Side-chain replacements in an antibody Fv against a PilT domain protein

The antibody covers a mostly helical surface of a bacterial PilT domain protein, where exposed isoleucines, a tyrosine and a proline lie among glutamates and lysines. The structures and the effects on binding described here are all a model's predictions, and none has been measured.

Target sequence: MYAIDTNVLIRYIIEDDPEQAQKATEAIEQLTTEKQGFISCIVLCELNWVLKTAYKISKPERVATLQKVLSVPVFEIEQLDCCLKALRRYEKGKADFSDYLIQQIGEKHGYEILLTFDQKASRETGFQCPF

Starting Fv: VH: QVQLKQSGPGLVAPSQSLSITCTVSGFSLTKHDISWVRQPPGKGLEWLGVILVNGNTAYNSALKSRLTISKDNSKSQVFLKMNSLQSEDTARYYCASESFFFERMDYWGQGTSVTVSA VL: DVLMTQSPLSLPVSLGDQASISCRSSQSLLLPNGWYDLEWYLQKPGQSPKLLIYKAEYLDSGVPNRFSGSGSGTDFTLKISRVEAEDLGVYYCFQKLHLPYTFGGGTKLEIK

Numbering runs sequentially along each chain rather than following an antibody scheme. Binder residues are marked VH or VL, and unmarked residues are the target's. At the start, CDR-H1 lies against Tyr12, Glu15, Thr25 and Glu29. CDR-H3 reaches from Tyr12, Ile13 and Ile14 across to Ile57 and the helix bearing Glu61 and Lys68, while VL covers the beginning of that helix and reaches Glu91. Each step modifies the best design so far, the incumbent, and is compared with it.

1. VH Phe100Val and VH Phe102Ile alter CDR-H3. VH Phe100 packs on Lys68 and hydrogen-bonds to it through its own backbone, while VH Phe102 lies against Ile13, Ile14, Ile57 and Glu61. The pair is expected to reduce affinity sharply and is dropped. The variant cannot be placed reliably on the target. Smaller, β-branched side chains may fail to fill the space the rings occupied, though either replacement could be responsible.

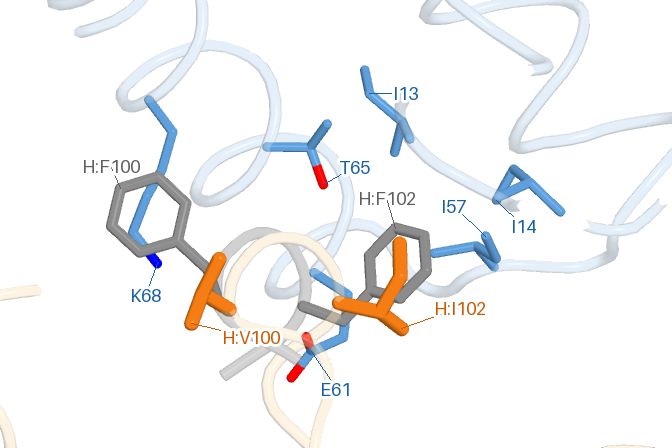
VH Phe102Ile and VH Phe100Val near Ile13, Ile14, Ile57 and Lys68, with old side chains gray, new ones orange and target residues blue. Throughout, dashed lines are the polar contacts of just the one model drawn; the text counts only contacts that most of the models share.

2. VH Ser28Asp is combined with VH Phe101Leu. The serine's backbone hydrogen-bonds to Glu15; the phenylalanine packs on Tyr12, Ile13, Thr65 and Lys68, with backbone hydrogen bonds to Thr65. This is a much poorer predicted binder, and no convincing complex emerges. Aspartate could be repelled by Glu15, and leucine may cover too little of the pocket.

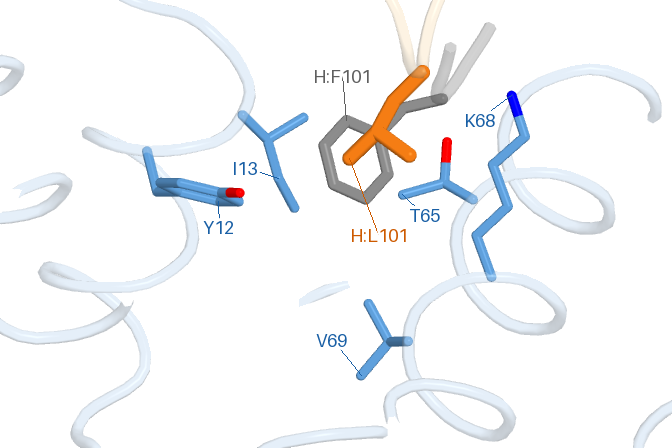
VH Phe101Leu with target Tyr12, Ile13, Thr65 and Lys68.

3. VL Pro32Ser and VL Leu99Tyr change CDR-L1 and CDR-L3 residues that have no lasting contact with the target. Together they are predicted to stabilize the complex, and both enter the incumbent. The serine only grazes Lys92 and the tyrosine gains no steady partner, so contacts explain little. Removing the proline might let CDR-L1 settle differently, but the two effects cannot be separated.

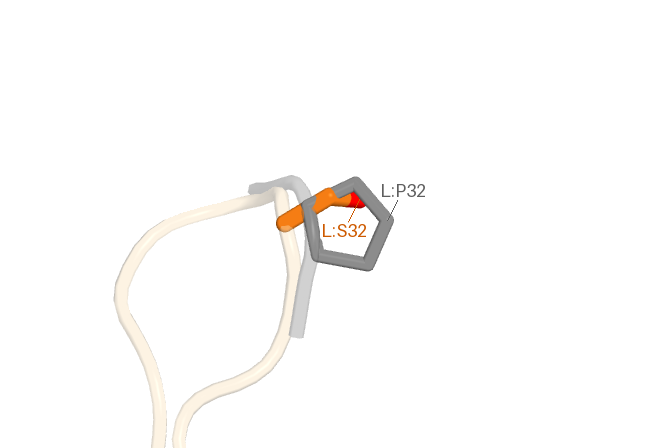
VL Pro32Ser, with no target residue close enough to draw.

4. VH Phe27Leu accompanies VH Lys31Arg. The phenylalanine just brushes Glu15. The lysine packs on Tyr12 and Glu15, forms a salt bridge with Glu15, and hydrogen-bonds to Thr25 and the Tyr12 backbone. The replacements are predicted to diminish binding and are not kept. Both new residues reproduce the old contacts, leaving the cause unclear; arginine may fit less comfortably, or leucine may support the loop less well.

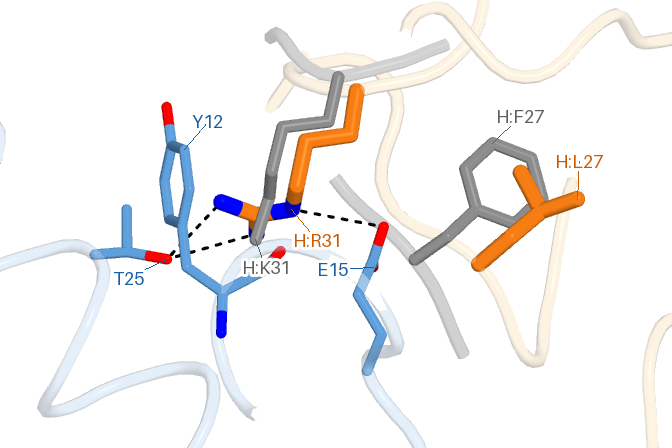
VH Lys31Arg and VH Phe27Leu beside target Tyr12, Glu15 and Thr25.

5. VH Phe27Gly removes that peripheral ring, and VH Arg104Met replaces an arginine that packs on Glu61 and pairs with its charge. The result is predicted to destabilize the complex severely, so the incumbent stands. Methionine has no steady hold on the target, and a new hydrogen bond from VH His32 to Glu15 does not compensate. The lost salt bridge is a likely cause, although glycine may also loosen CDR-H1.

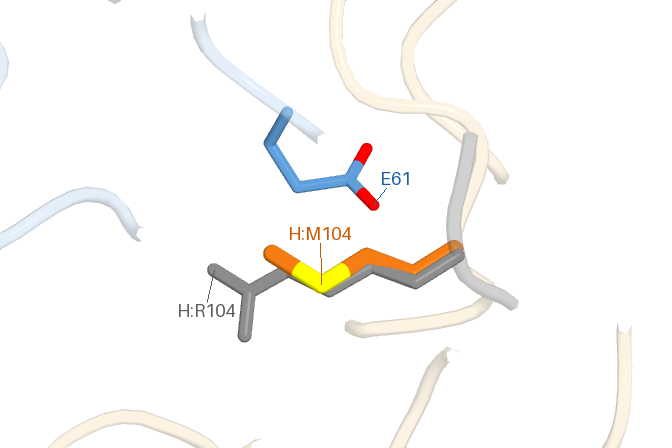
VH Arg104Met beside target Glu61.

6. VL Tyr54Lys and VL Tyr58Glu exchange rings for charges. Framework residue VL Tyr54 hydrogen-bonds to Ser58 and Glu61 and packs on the latter, while VL Tyr58 rests on Pro60. Affinity is expected to fall steeply, and the variant's position on the target is uncertain. Aromatic faces pack well against proline and can hold a hydroxyl in place, which flexible charged chains probably cannot imitate.

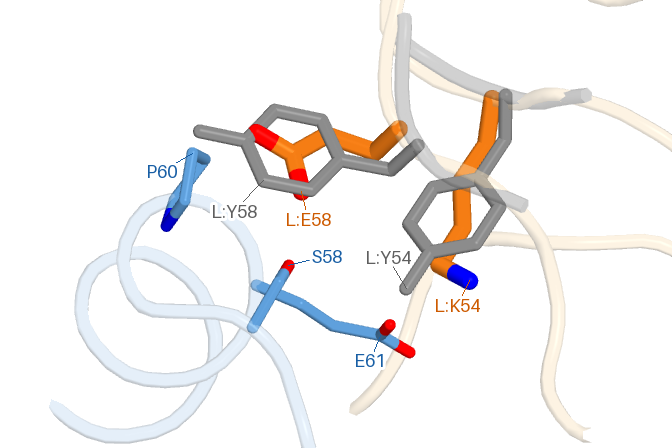
VL Tyr54Lys and VL Tyr58Glu with target Ser58, Pro60 and Glu61.

7. VH Lys31Gln neutralizes the residue linking Tyr12, Glu15 and Thr25, and VL Tyr58Leu replaces the ring on Pro60. The combination is a far poorer predicted binder and is discarded. No dependable binding mode is found. Glutamine cannot make the Glu15 salt bridge and leucine offers proline no flat face, so either loss could matter.

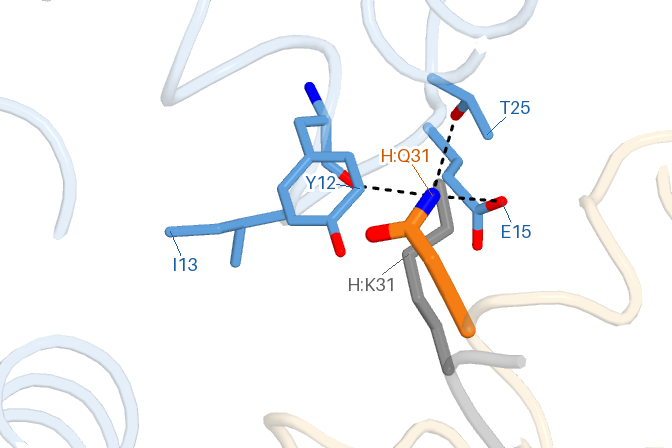
VH Lys31Gln with target Tyr12, Ile13, Glu15 and Thr25.

8. VH Asn54Asp adds a negative charge in CDR-H2, at a residue with no steady target contact. Predicted binding is essentially unchanged, and the incumbent is retained. Aspartate likewise stays clear of the target, which probably explains the tolerance. The VH His32 bond to Glu15 appears here too, without evident benefit.

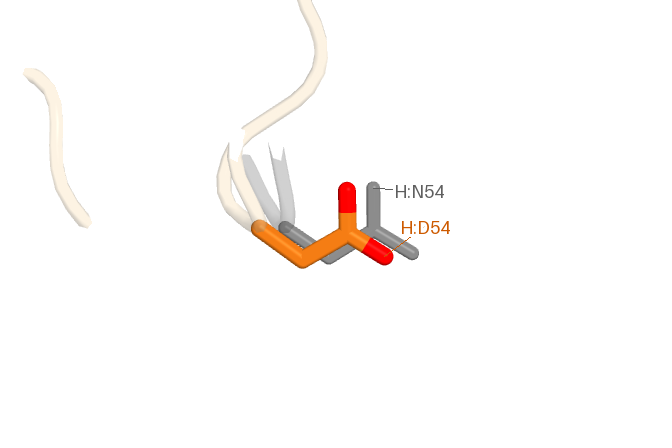
VH Asn54Asp, with no target residue near enough to show.

9. VH His32Tyr changes a residue that only skims Glu15 in the incumbent, and VH Arg104His changes the salt-bridge partner of Glu61. The pair is expected to reduce affinity and is set aside. Tyrosine remains marginal to Glu15, while histidine packs on Glu61 and hydrogen-bonds to it. A mostly neutral histidine plausibly cannot match arginine's ion pair, though the tyrosine may contribute to the loss.

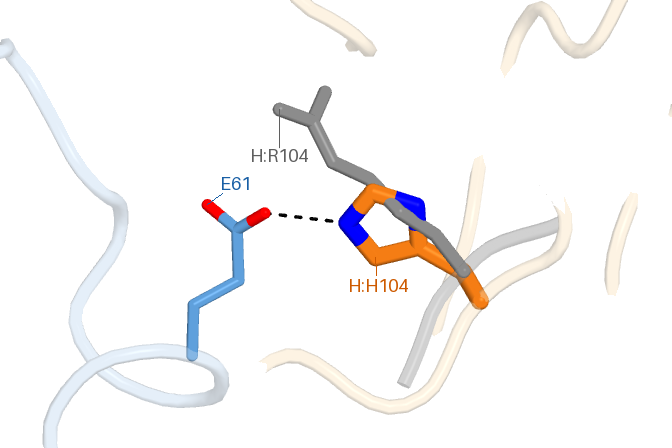
VH Arg104His beside target Glu61.

10. VH Phe101Trp enlarges the ring lying among Tyr12, Ile13, Thr65 and Lys68, while VH Phe102Ile trims its neighbor on Ile13, Ile14, Ile57 and Glu61. This is predicted to diminish binding greatly. Tryptophan reaches Val69 but loses the packing on Thr65 and a backbone bond to it; isoleucine keeps only Ile13 and Ile57. VH Glu103 also leaves Ala64. Although VH His32 gains Glu15 and VL Trp35 gains Glu91, CDR-H3 seems to sit less snugly.

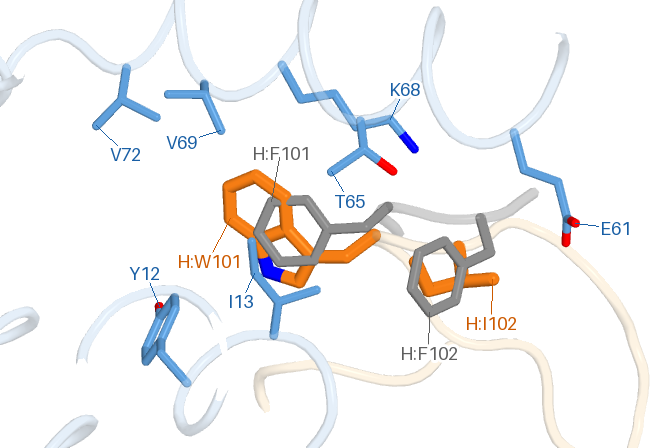
VH Phe101Trp and VH Phe102Ile with target Tyr12, Ile13, Thr65, Lys68 and Val69.

11. VH Ser28Asn, where the backbone bonds to Glu15, is paired with VL Tyr58Leu over Pro60. The complex is predicted to be strongly destabilized, and no trustworthy arrangement is obtained. Asparagine could in principle keep a backbone bond. Suspicion therefore falls on the tyrosine, also replaced in steps 6 and 7, though never alone.

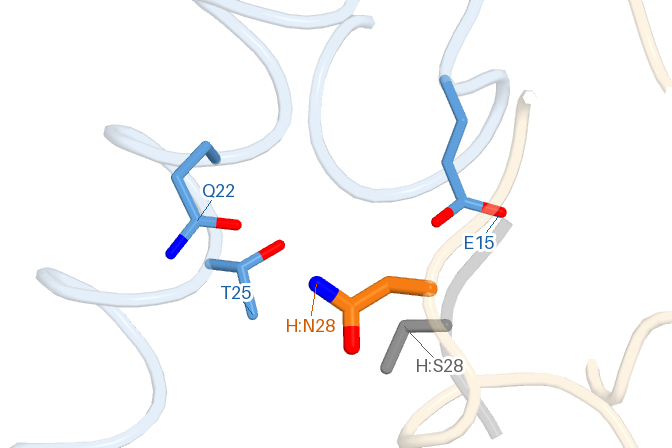
VH Ser28Asn near target Glu15, Gln22 and Thr25.

12. VH Glu103Asp shortens a side chain that packs on Ala64 and forms a salt bridge with Lys68. This replacement alone is expected to reduce affinity greatly. The salt bridge survives and VH His32 bonds to Glu15, but the Ala64 packing disappears, as does that of VL Asn33 on Glu91. Charge is apparently insufficient: glutamate's extra methylene probably supplies both packing and the reach to meet Lys68 without shifting the Fv.

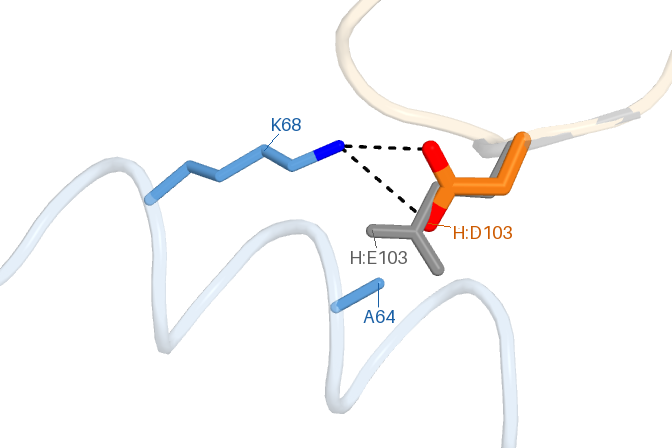
VH Glu103Asp with target Ala64 and Lys68.

13. VH Phe101His changes only the ring that packs on Tyr12, Ile13, Thr65 and Lys68. It gives a much poorer predicted binder, with no credible placement on the target. Histidine is smaller and more polar, and probably suits this largely nonpolar pocket badly. With the leucine and tryptophan variants, this suggests that shape and hydrophobicity both count.

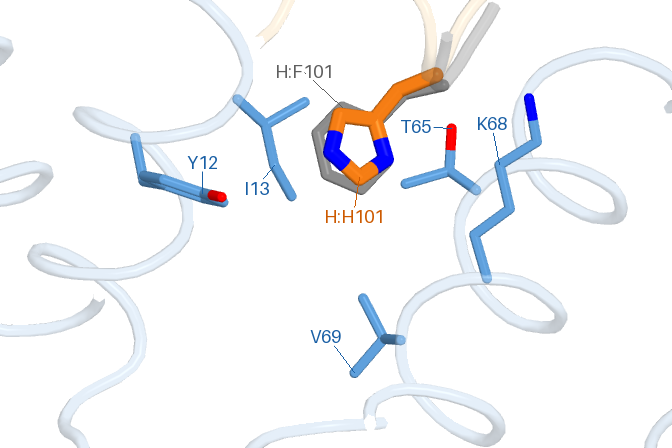
VH Phe101His among target Tyr12, Ile13, Thr65, Lys68 and Val69.

14. VH Phe27Tyr adds a hydroxyl at the fringe of Glu15, and VL Trp35Val replaces an indole spread over Lys59, Pro60 and Val63. The pair is predicted to destabilize the complex substantially and is rejected. The tyrosine stays peripheral and valine scarcely reaches Pro60. VH Phe101 loses its backbone-to-backbone bond with Thr65, while VH His32 gains Glu15. Removing the broad indole surface is the likelier cause.

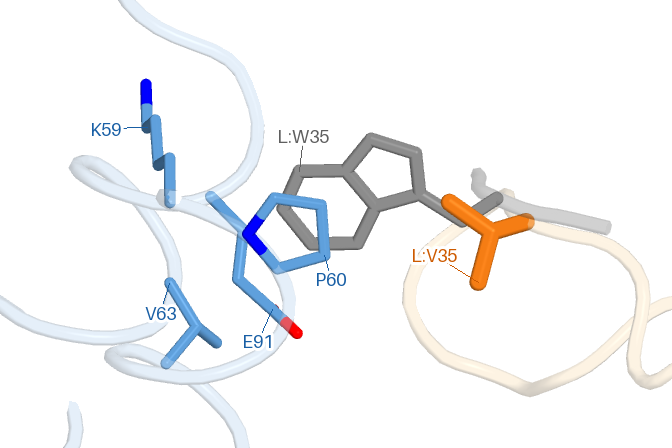
VL Trp35Val with target Lys59, Pro60, Val63 and Glu91.

15. VH Asp33His replaces a CDR-H1 residue that makes no persistent target contact. It is predicted to boost binding and joins the incumbent. Histidine makes no steady contact either, and VH Phe101 even loses its backbone-to-backbone bond with Thr65, so the interface offers no direct explanation. Removing a negative charge may help against this glutamate-bearing surface, or histidine may support the neighboring loops better.

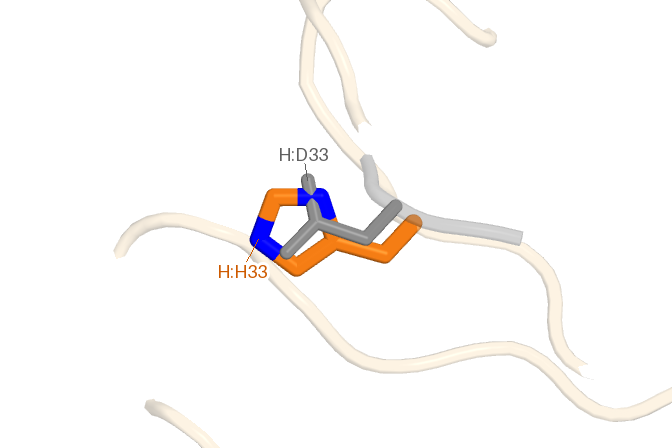
VH Asp33His, with no target residue within drawing range.

16. VH Ser28Phe comes with VH Leu52Glu. The serine meets Glu15 through its backbone, and the CDR-H2 leucine has no steady target partner. The pair is expected to enhance affinity, and both are carried forward. Phenylalanine keeps the backbone bond and adds packing on Glu15, Ala21 and Gln22, while glutamate stays off the target. The ring probably covers surface that small polar residues leave exposed, although its share is not isolated.

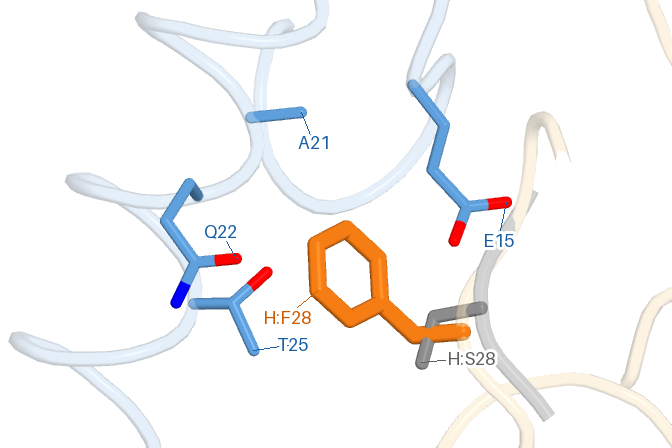
VH Ser28Phe with target Glu15, Ala21, Gln22 and Thr25.

17. VH Phe102Leu changes the ring against Ile13, Ile14, Ile57 and Glu61, and VH Arg104Val removes the arginine paired with Glu61. They are predicted to diminish binding drastically, and the incumbent stays. The modelled complex is too uncertain to assign contacts. Reduced nonpolar coverage and a missing salt bridge would both fit the earlier results at these positions.

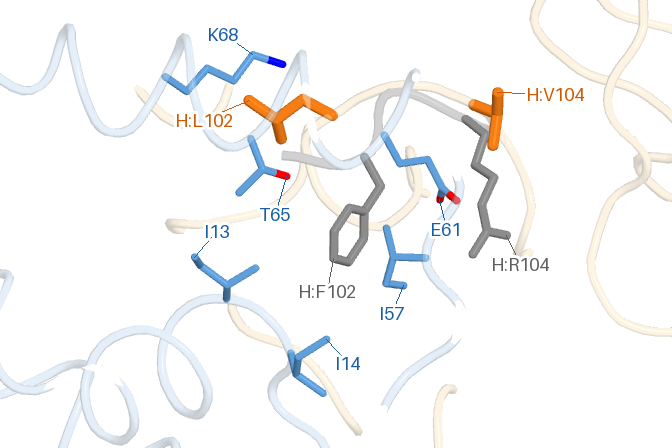
VH Phe102Leu and VH Arg104Val, laid onto the earlier design's pose, near target Ile13, Ile14, Ile57 and Glu61.

The best design is the incumbent from step 16, carrying VH Ser28Phe, Asp33His and Leu52Glu with VL Pro32Ser and Leu99Tyr. It is a far better predicted binder than the start, with a confidently modelled interface. That interface also includes hydrogen bonds from VH His32 to Glu15 and from the VL Asn33 backbone to Lys92, plus packing of VL Lys55 on Pro60 and VL Tyr58 on Ser58.

Final Fv: VH: QVQLKQSGPGLVAPSQSLSITCTVSGFFLTKHHISWVRQPPGKGLEWLGVIEVNGNTAYNSALKSRLTISKDNSKSQVFLKMNSLQSEDTARYYCASESFFFERMDYWGQGTSVTVSA VL: DVLMTQSPLSLPVSLGDQASISCRSSQSLLLSNGWYDLEWYLQKPGQSPKLLIYKAEYLDSGVPNRFSGSGSGTDFTLKISRVEAEDLGVYYCFQKLHYPYTFGGGTKLEIK

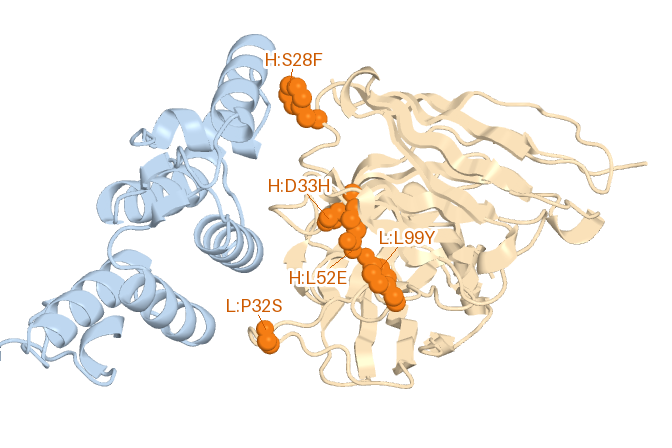
The whole final complex, with the target pale blue, the binder pale orange and side chains that differ from the start as orange spheres.

The predictions favor keeping the aromatic center of CDR-H3: VH Phe100 on Lys68, VH Phe101 against Tyr12 and Ile13, and VH Phe102 over Ile13, Ile14 and Ile57. Around it they favor complementary charges of sufficient length, with VH Lys31 at Glu15, VH Glu103 at Lys68 and VH Arg104 at Glu61. The region from Ser58 to Val63 appears to want the broad rings of VL Trp35, Tyr54 and Tyr58. Most of these preferences rest on paired replacements; only those for VH Phe101 and VH Glu103 were tested singly.

Predicted gains lie at the margins, with a ring at VH position 28, histidine in place of aspartate at VH position 33, and the paired VL loop replacements. The results argue against shrinking the contacting aromatics, making VH position 101 polar, neutralizing the salt bridges, or assuming that a replacement of the same charge will fit equally well.